Single replacements in a nanobody against a pyrin domain-containing protein

Target, a pyrin domain-containing protein from Aplocheiloidei: MASEQLLKTLENMSNDDFETFKWFLEKPVVEDCKPIPKCHLEDAKRTKIVTKMIESYGDNLAVKVAIEVLRKQRLNDVAEKLKKAYEGE

Starting nanobody, numbered sequentially rather than by an antibody scheme: QVQLVESGGGLVQPGGSLRLSCAASRSVSSFLYYGWYRQAPGKERESVASHARRYPPYYADSVKGRFTISRDNAKNTVYLQMNSLKPEDTAVYYCTTLEPGSTRTSWGQGTQVTVSS

Predicted structure:
Amino acid sequence: MASEQLLKTLENMSNDDFETFKWFLEKPVVEDCKPIPKCHLEDAKRTKIVTKMIESYGDNLAVKVAIEVLRKQRLNDVAEKLKKAYEGE
Amino acid sequence: QVQLVESGGGLVQPGGSLRLSCAASRSVSSFLYYGWYRQAPGKERESVASHARRYPPYYADSVKGRFTISRDNAKNTVYLQMNSLKPEDTAVYYCTTLEPGSTRTSWGQGTQVTVSS
Repeated sequence: MASEQLLKTLENMSNDDFETFKWFLEKPVVEDCKPIPKCHLEDAKRTKIVTKMIESYGDNLAVKVAIEVLRKQRLNDVAEKLKKAYEGE
Repeated sequence: QVQLVESGGGLVQPGGSLRLSCAASRSVSSFLYYGWYRQAPGKERESVASHARRYPPYYADSVKGRFTISRDNAKNTVYLQMNSLKPEDTAVYYCTTLEPGSTRTSWGQGTQVTVSS
């Protein structure tokens, strides 16, 4: 469920937006969430990033982190679409 | 793949300053992002400062207000200005970049910074 919505979101991003998404994941985007180390992000495909986010945060917090990263990237329409899709499930 | 060569490290007293340089073999203006990491003995490597184009620079809380990341496009060089240095800043500092279209960051070999009385 979270994995499906996260993957759909990441697969619809350009390659440059996806690399910037990963750059933000190394940052403390959400308070009290440990960032994902760079070594887990480098060369990772979109499916592996979804797996790493769910392993690190669990379903609900992984979606929250993704939404905050998308807002930092100024992809607010994408962030809202993810939020609505996840909450409507 | 871009080649990166760091320089400017050394031994400095607490409160001193150093400027690290990272000379790139390709245009620094094209990088998707660039940054500096450091690693002290026995510790995990940590991000110190980085800059993705079109976004504000990131600084670790431990260096905010003391360190400044910058670049000089004419010289193809990235800098880290390090002021008010503390013993806790002692580490090997690495320059990193990501070129557009790449999924792998490039890394330099590192330059040692030692802050000691």

All structures and effects described here come from computation, not from experiment.

Trial 1. Y33R replaces the binder's Tyr33 in CDR1, which rests against target Trp23 and hydrogen-bonds to target Lys38. Introducing Y33R is predicted to lower binding sharply. No reliable pose emerges. Arginine probably loses the ring contact with Trp23 while bringing a positive charge toward Lys38.

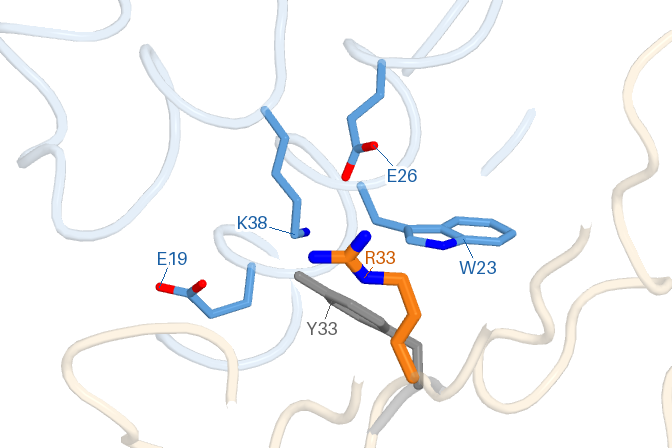
Y33R laid onto the parent pose near target Glu19, Trp23, Glu26 and Lys38, with the old side chain gray, the new one orange and target residues blue. In every panel, a dashed line is a polar contact in that particular model; only those that persist from model to model count as bonds in the text.

Trial 2. L32H changes the neighboring Leu32, which lies against target Glu19. What happens to predicted binding is that it drops steeply. The variant cannot be placed on the target with confidence. A flat, polar imidazole may be a poor substitute for leucine against the aliphatic part of the glutamate.

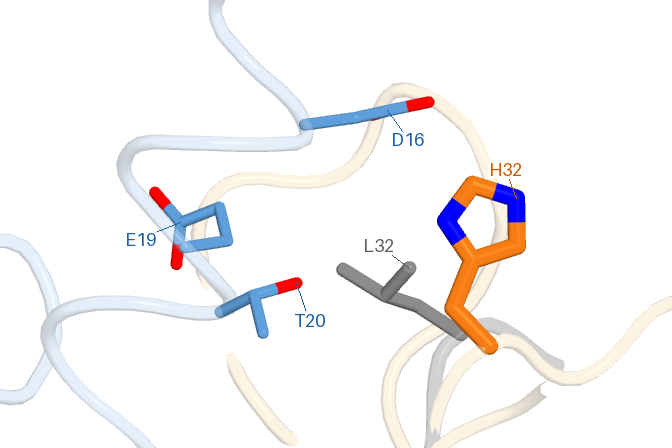
L32H laid onto the parent pose near target Asp16, Glu19 and Thr20.

Trial 3. A52P changes Ala52 in CDR2, which touches target Trp23. With A52P, the binder is predicted to hold the target much more firmly, and the variant becomes the parent sequence. Pro52 keeps the Trp23 contact while the surrounding interface adjusts. Binder Tyr37 gains a hydrogen bond to target Lys27, binder Ser47 meets that same lysine, and binder Tyr58 reaches target Val29. Binder Tyr33 and Tyr37 let go of target Lys38, and binder Thr103 loses its backbone hydrogen bond to target Asp43. Proline plausibly stiffens the loop and offers the indole a compact nonpolar surface.

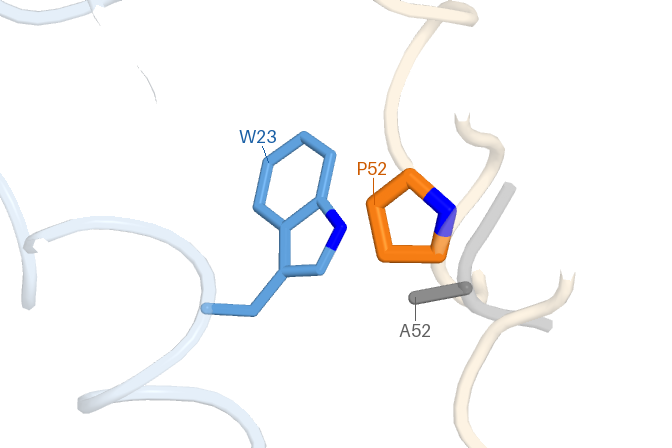
A52P beside target Trp23.

Trial 4. S30N changes Ser30 in CDR1, which has no lasting contact with the target. Of the parent sequence and the S30N variant, neither is the better predicted binder, so the parent stays. Asn30 also makes no stable contact, which probably explains the tie. Elsewhere, binder Arg54 gains a backbone hydrogen bond to target Arg74, without evident benefit.

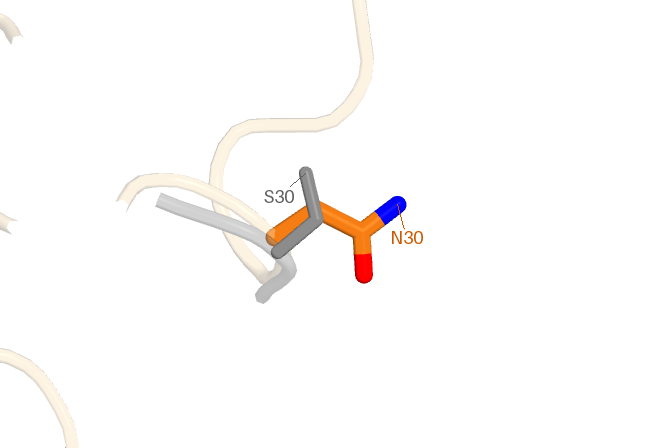
S30N, with no target residue near enough to be drawn.

Trial 5. T103P replaces Thr103 in CDR3, which leans on target Glu19 and hydrogen-bonds to target Asp43. Introducing T103P is expected to weaken binding greatly. The model finds no dependable arrangement. Proline has neither a hydroxyl nor a backbone NH to offer the aspartate, and it may also distort the loop.

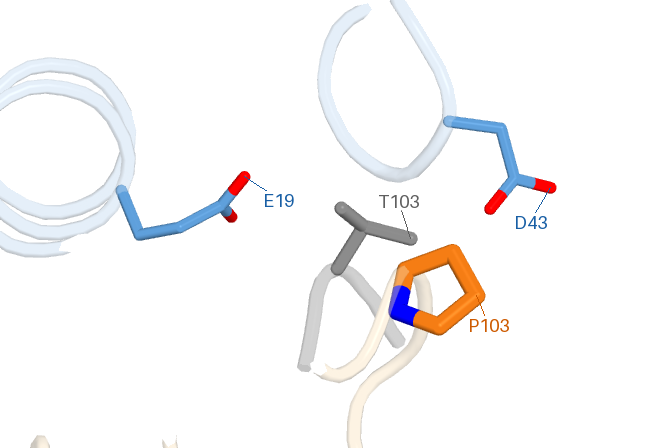
T103P near target Glu19 and Asp43.

Trial 6. Y55N replaces Tyr55 in CDR2, whose ring sits against target Trp23, Phe24 and Lys72. Predicted binding with Y55N goes down a long way. The binder adopts a different pose, in which Asn55 hydrogen-bonds to the backbone of target Ser56. A small amide probably cannot cover the largely nonpolar patch that holds the ring.

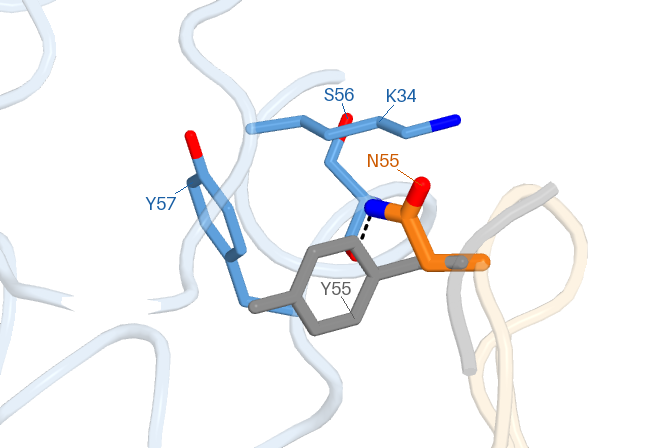
Y55N with the old binder laid onto the new pose, near target Lys34, Ser56 and Tyr57.

Trial 7. Y55R puts a long, positive side chain in place of the same tyrosine against target Trp23, Phe24 and Lys72. With Y55R, the binder is modelled as holding the target far less firmly. Its placement is uncertain. Length apparently does not replace an aromatic face, and target Lys72 and Arg74 may repel the added charge.

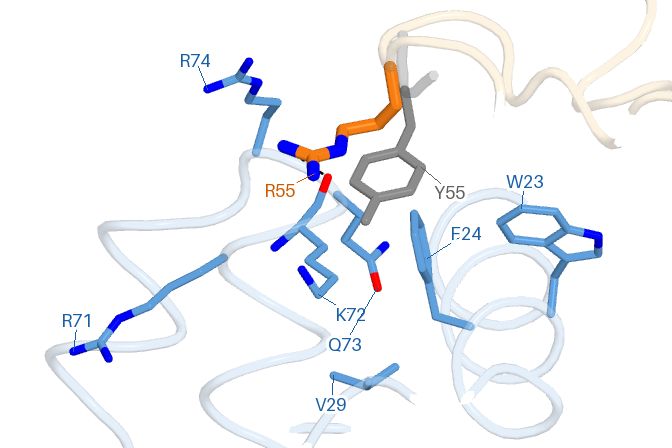
Y55R near target Trp23, Phe24, Lys72 and Arg74.

Trial 8. Y55T tries a short, branched residue in place of the ring that contacts target Trp23, Phe24 and Lys72. Of the two, the parent sequence is the better predicted binder by a wide margin. The variant has no trustworthy pose. Threonine offers a hydroxyl, as tyrosine does, but all three replacements here suggest that the broad ring is what matters.

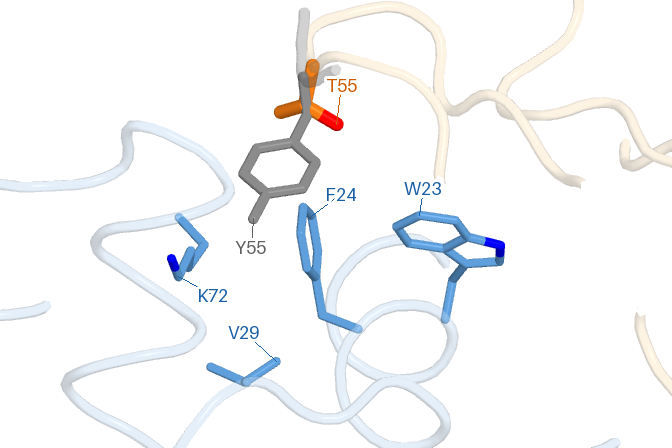
Y55T near target Trp23, Phe24, Val29 and Lys72.

Trial 9. P52I replaces the binder's Pro52, which lies against target Trp23. Introducing P52I is predicted to cut binding severely. No convincing complex forms in the model. Isoleucine is also nonpolar, but it is bulkier and lacks proline's backbone constraint, and either difference could unsettle CDR2.

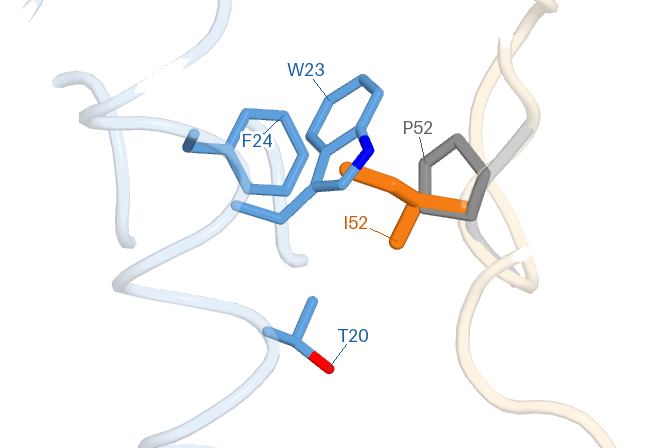
P52I laid onto the parent pose near target Thr20, Trp23 and Phe24.

Trial 10. T105D changes Thr105 in CDR3, which touches target Lys38 and makes a backbone hydrogen bond to target Glu42. What happens to predicted binding is that it goes up, and T105D joins A52P in the parent sequence. Asp105 keeps the backbone bond and forms a salt bridge with Lys38. That pairing seems to outweigh the cost of a negative charge close to Glu42.

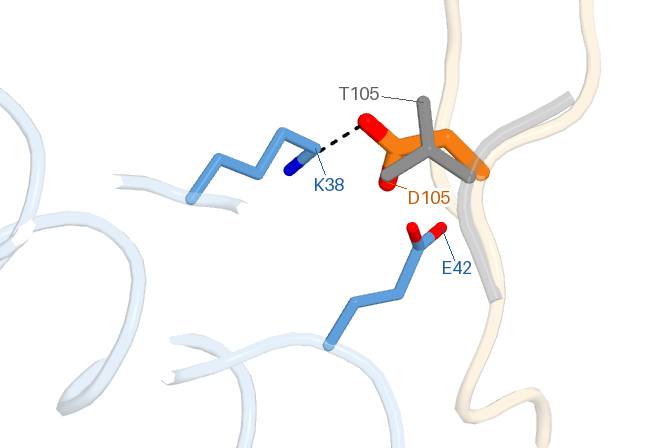
T105D with target Lys38 and Glu42.

Trial 11. P52I again replaces the proline beside target Trp23, now in a binder carrying Asp105. With P52I, the predicted hold on the target is much weaker. This time there is a pose, with Ile52 touching target Thr20 and Trp23. Binder Tyr37 gains contacts with target Glu26 and Lys38, and binder Arg53 forms a salt bridge with target Asp16. However, Tyr37 loses its hydrogen bond to target Lys27, binder Tyr55 leaves Trp23, and binder Leu32 leaves Asp16. The larger side chain appears to push its neighbors out of their favored places.

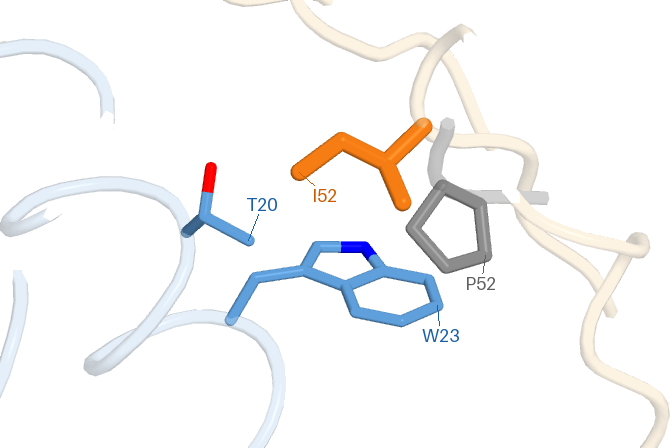
P52I beside target Thr20 and Trp23.

Trial 12. R104Y replaces Arg104 in CDR3, which lies along target Glu42 and Asp43 and forms a salt bridge with Asp43. Of the parent sequence and the R104Y variant, the parent is expected to bind far better. The variant's position on the target is unresolved. Tyrosine supplies bulk but no positive charge, which this acidic pair probably favors.

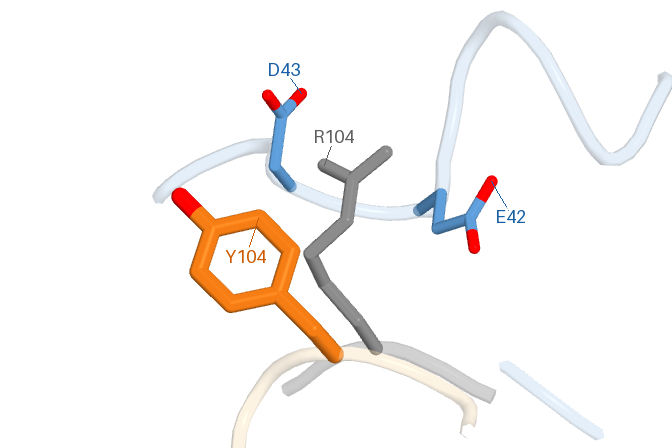
R104Y near target Glu42 and Asp43.

Trial 13. P52A returns the proline beside target Trp23 to the original alanine. Introducing P52A is predicted to lower binding, clearly though less than isoleucine does. Ala52 still touches Trp23. Binder Leu32, Tyr37 and Tyr55 pick up target Glu19, Glu26 and Thr20, respectively. In exchange, Tyr55 loses target Trp23 and Lys72, and Tyr37 loses its bond to target Lys27. This supports the idea that proline helps by positioning other residues.

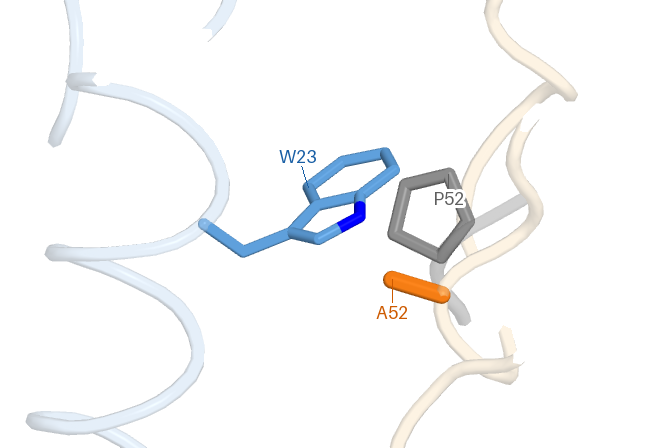
P52A beside target Trp23.

Trial 14. D105N swaps in an amide for the binder's Asp105, which pairs with target Lys38 and bonds through its backbone to target Glu42. Computed binding with D105N falls sharply. No pose is well supported. Asparagine has nearly the same shape, which points to the lost salt bridge. That cannot be the whole explanation, since uncharged threonine supports a pose here.

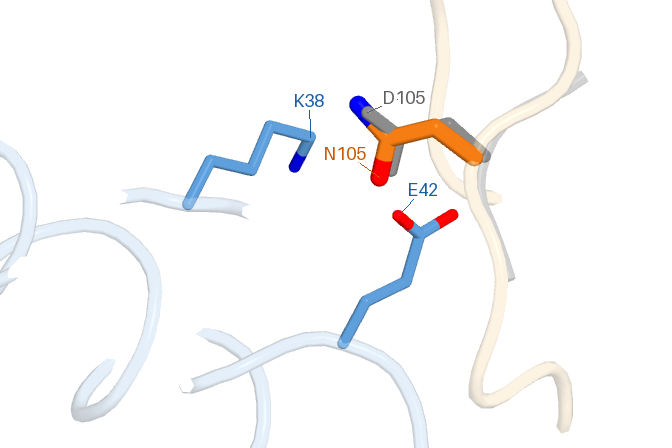
D105N near target Lys38 and Glu42.

Trial 15. R54G removes the side chain of Arg54 in CDR2, a residue that makes a backbone hydrogen bond to target Arg74. With R54G, the binder is expected to hold the target much less firmly. Gly54 has no persistent contact. In CDR3, Gly101 also loses a backbone hydrogen bond to target Asp16, and Thr103 leaves target Glu19. Glycine may loosen CDR2 enough to disturb the wider interface.

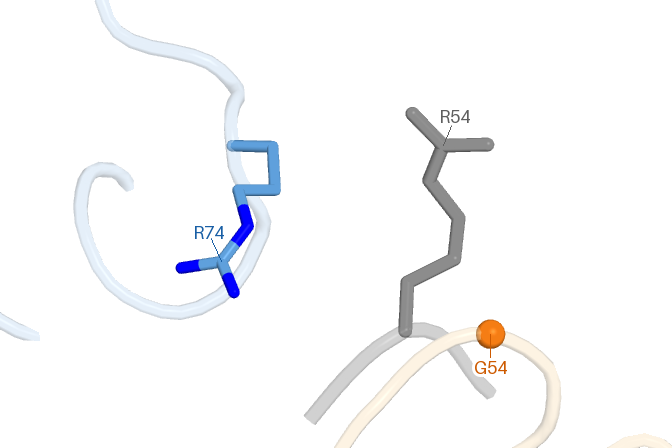
R54G near target Arg74.

Trial 16. P52F places an aromatic ring where the binder's proline meets target Trp23. Of the two, the parent sequence is by far the stronger predicted binder. The variant finds no credible pose. Stacking with the tryptophan is chemically conceivable, but there is probably too little room for phenylalanine.

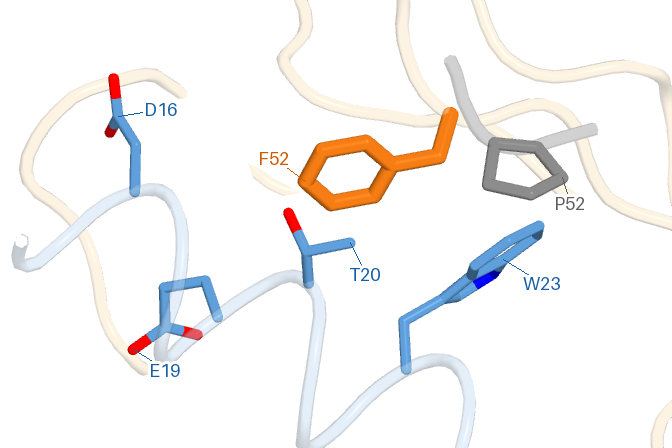
P52F near target Asp16, Glu19, Thr20 and Trp23.

Trial 17. S102Y enlarges Ser102 in CDR3, which only grazes target Glu19. Introducing S102Y is predicted to raise binding, and the replacement is carried into the parent sequence. Tyr102 likewise makes only marginal contact with Glu19, so the contacts do not explain the gain. An effect on the shape of the loop is possible.

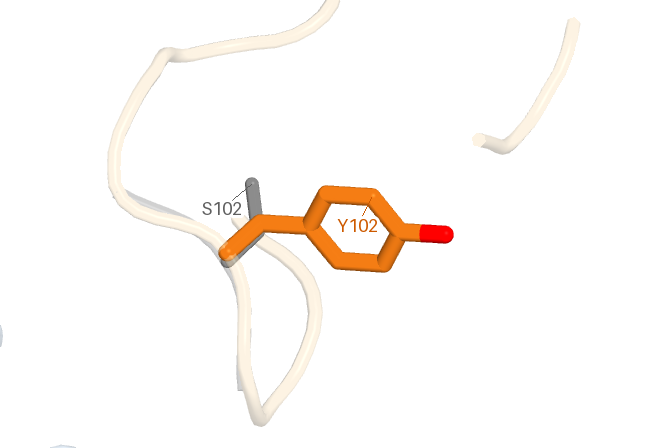
S102Y, with no target residue near enough to be drawn.

Trial 18. P52L puts leucine in place of the proline against target Trp23. What happens to modelled binding is that it goes down steeply. Leu52 reaches target Thr20, Trp23 and Phe24, but the pose shifts. Binder Leu32 loses target Asp16, binder Tyr37 loses its hydrogen bond to target Lys27, and binder Arg54 comes away from target Arg74. As with isoleucine, extra local contact seems to cost the fit elsewhere.

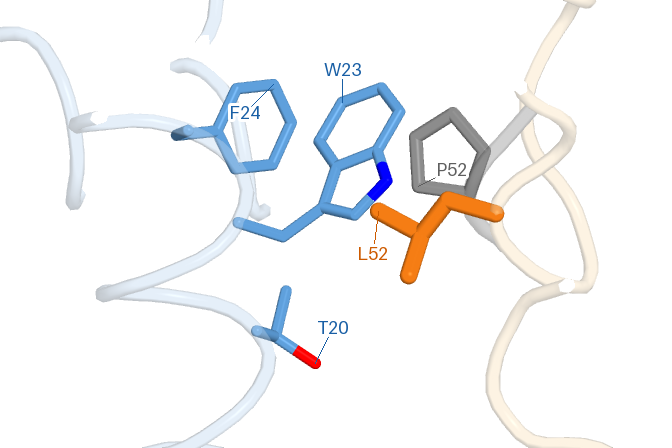
P52L beside target Thr20, Trp23 and Phe24.

Trial 19. S50L replaces Ser50 in CDR2, which both touches target Trp23 and hydrogen-bonds to it. With S50L, the binder is predicted to hold the target far less firmly. No clear docking arrangement emerges. Leucine cannot make the side-chain hydrogen bond and probably crowds the indole.

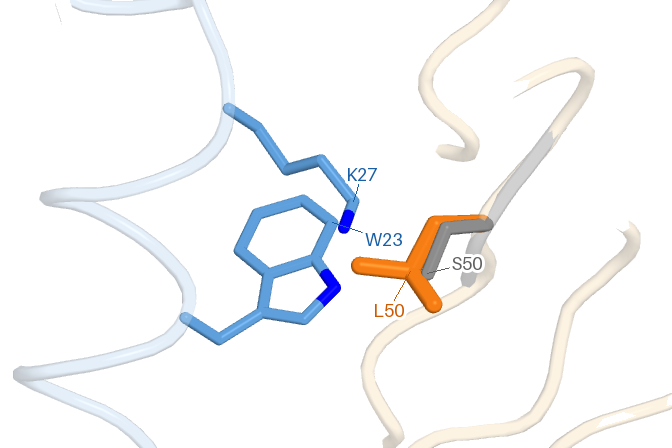
S50L laid onto the parent pose near target Trp23 and Lys27.

The best design carries A52P+T105D+S102Y. It is predicted to bind much better than the starting nanobody, and its interface is modelled with confidence.

Final sequence: QVQLVESGGGLVQPGGSLRLSCAASRSVSSFLYYGWYRQAPGKERESVASHPRRYPPYYADSVKGRFTISRDNAKNTVYLQMNSLKPEDTAVYYCTTLEPGYTRDSWGQGTQVTVSS

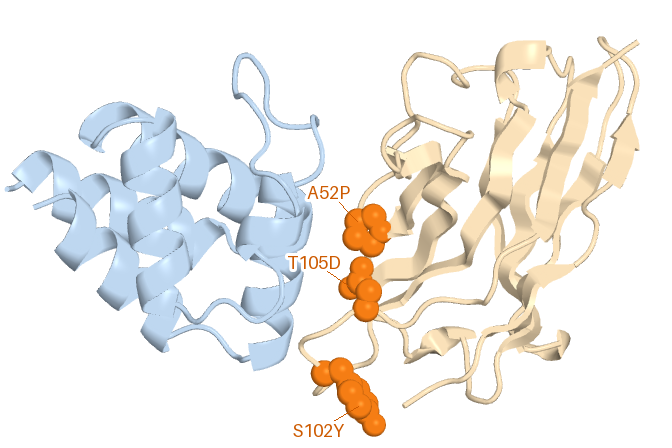
The final complex, with the target pale blue, the binder pale orange and side chains that differ from the start shown as orange spheres.

The predictions favor a binder that fits closely around target Trp23. Aromatic residues Tyr33, Tyr55 and Tyr58 surround it, with Tyr55 extending to target Phe24 and Lys72, and Tyr58 to target Lys27, Pro28 and Val29. Between them, the preference is for a small hydrogen-bonding serine at binder position 50 and a compact, rigid proline at 52. Framework Tyr37 adds hydrogen bonds to target Glu26 and Lys27, although neither it nor Tyr58 is tested by replacement.

In CDR3, the predictions favor complementary polar groups: Thr103 bonding to target Asp43, positive Arg104 along target Glu42 and Asp43, and negative Asp105 against target Lys38. Tyrosine is preferred to serine at binder position 102 for reasons that remain unclear, and Leu32 and Arg54 are best retained. The predictions argue against extra bulk at binder positions 50 and 52, losing the rings at 33 and 55, neutralizing 104 or 105, histidine at 32, glycine at 54 and proline at 103.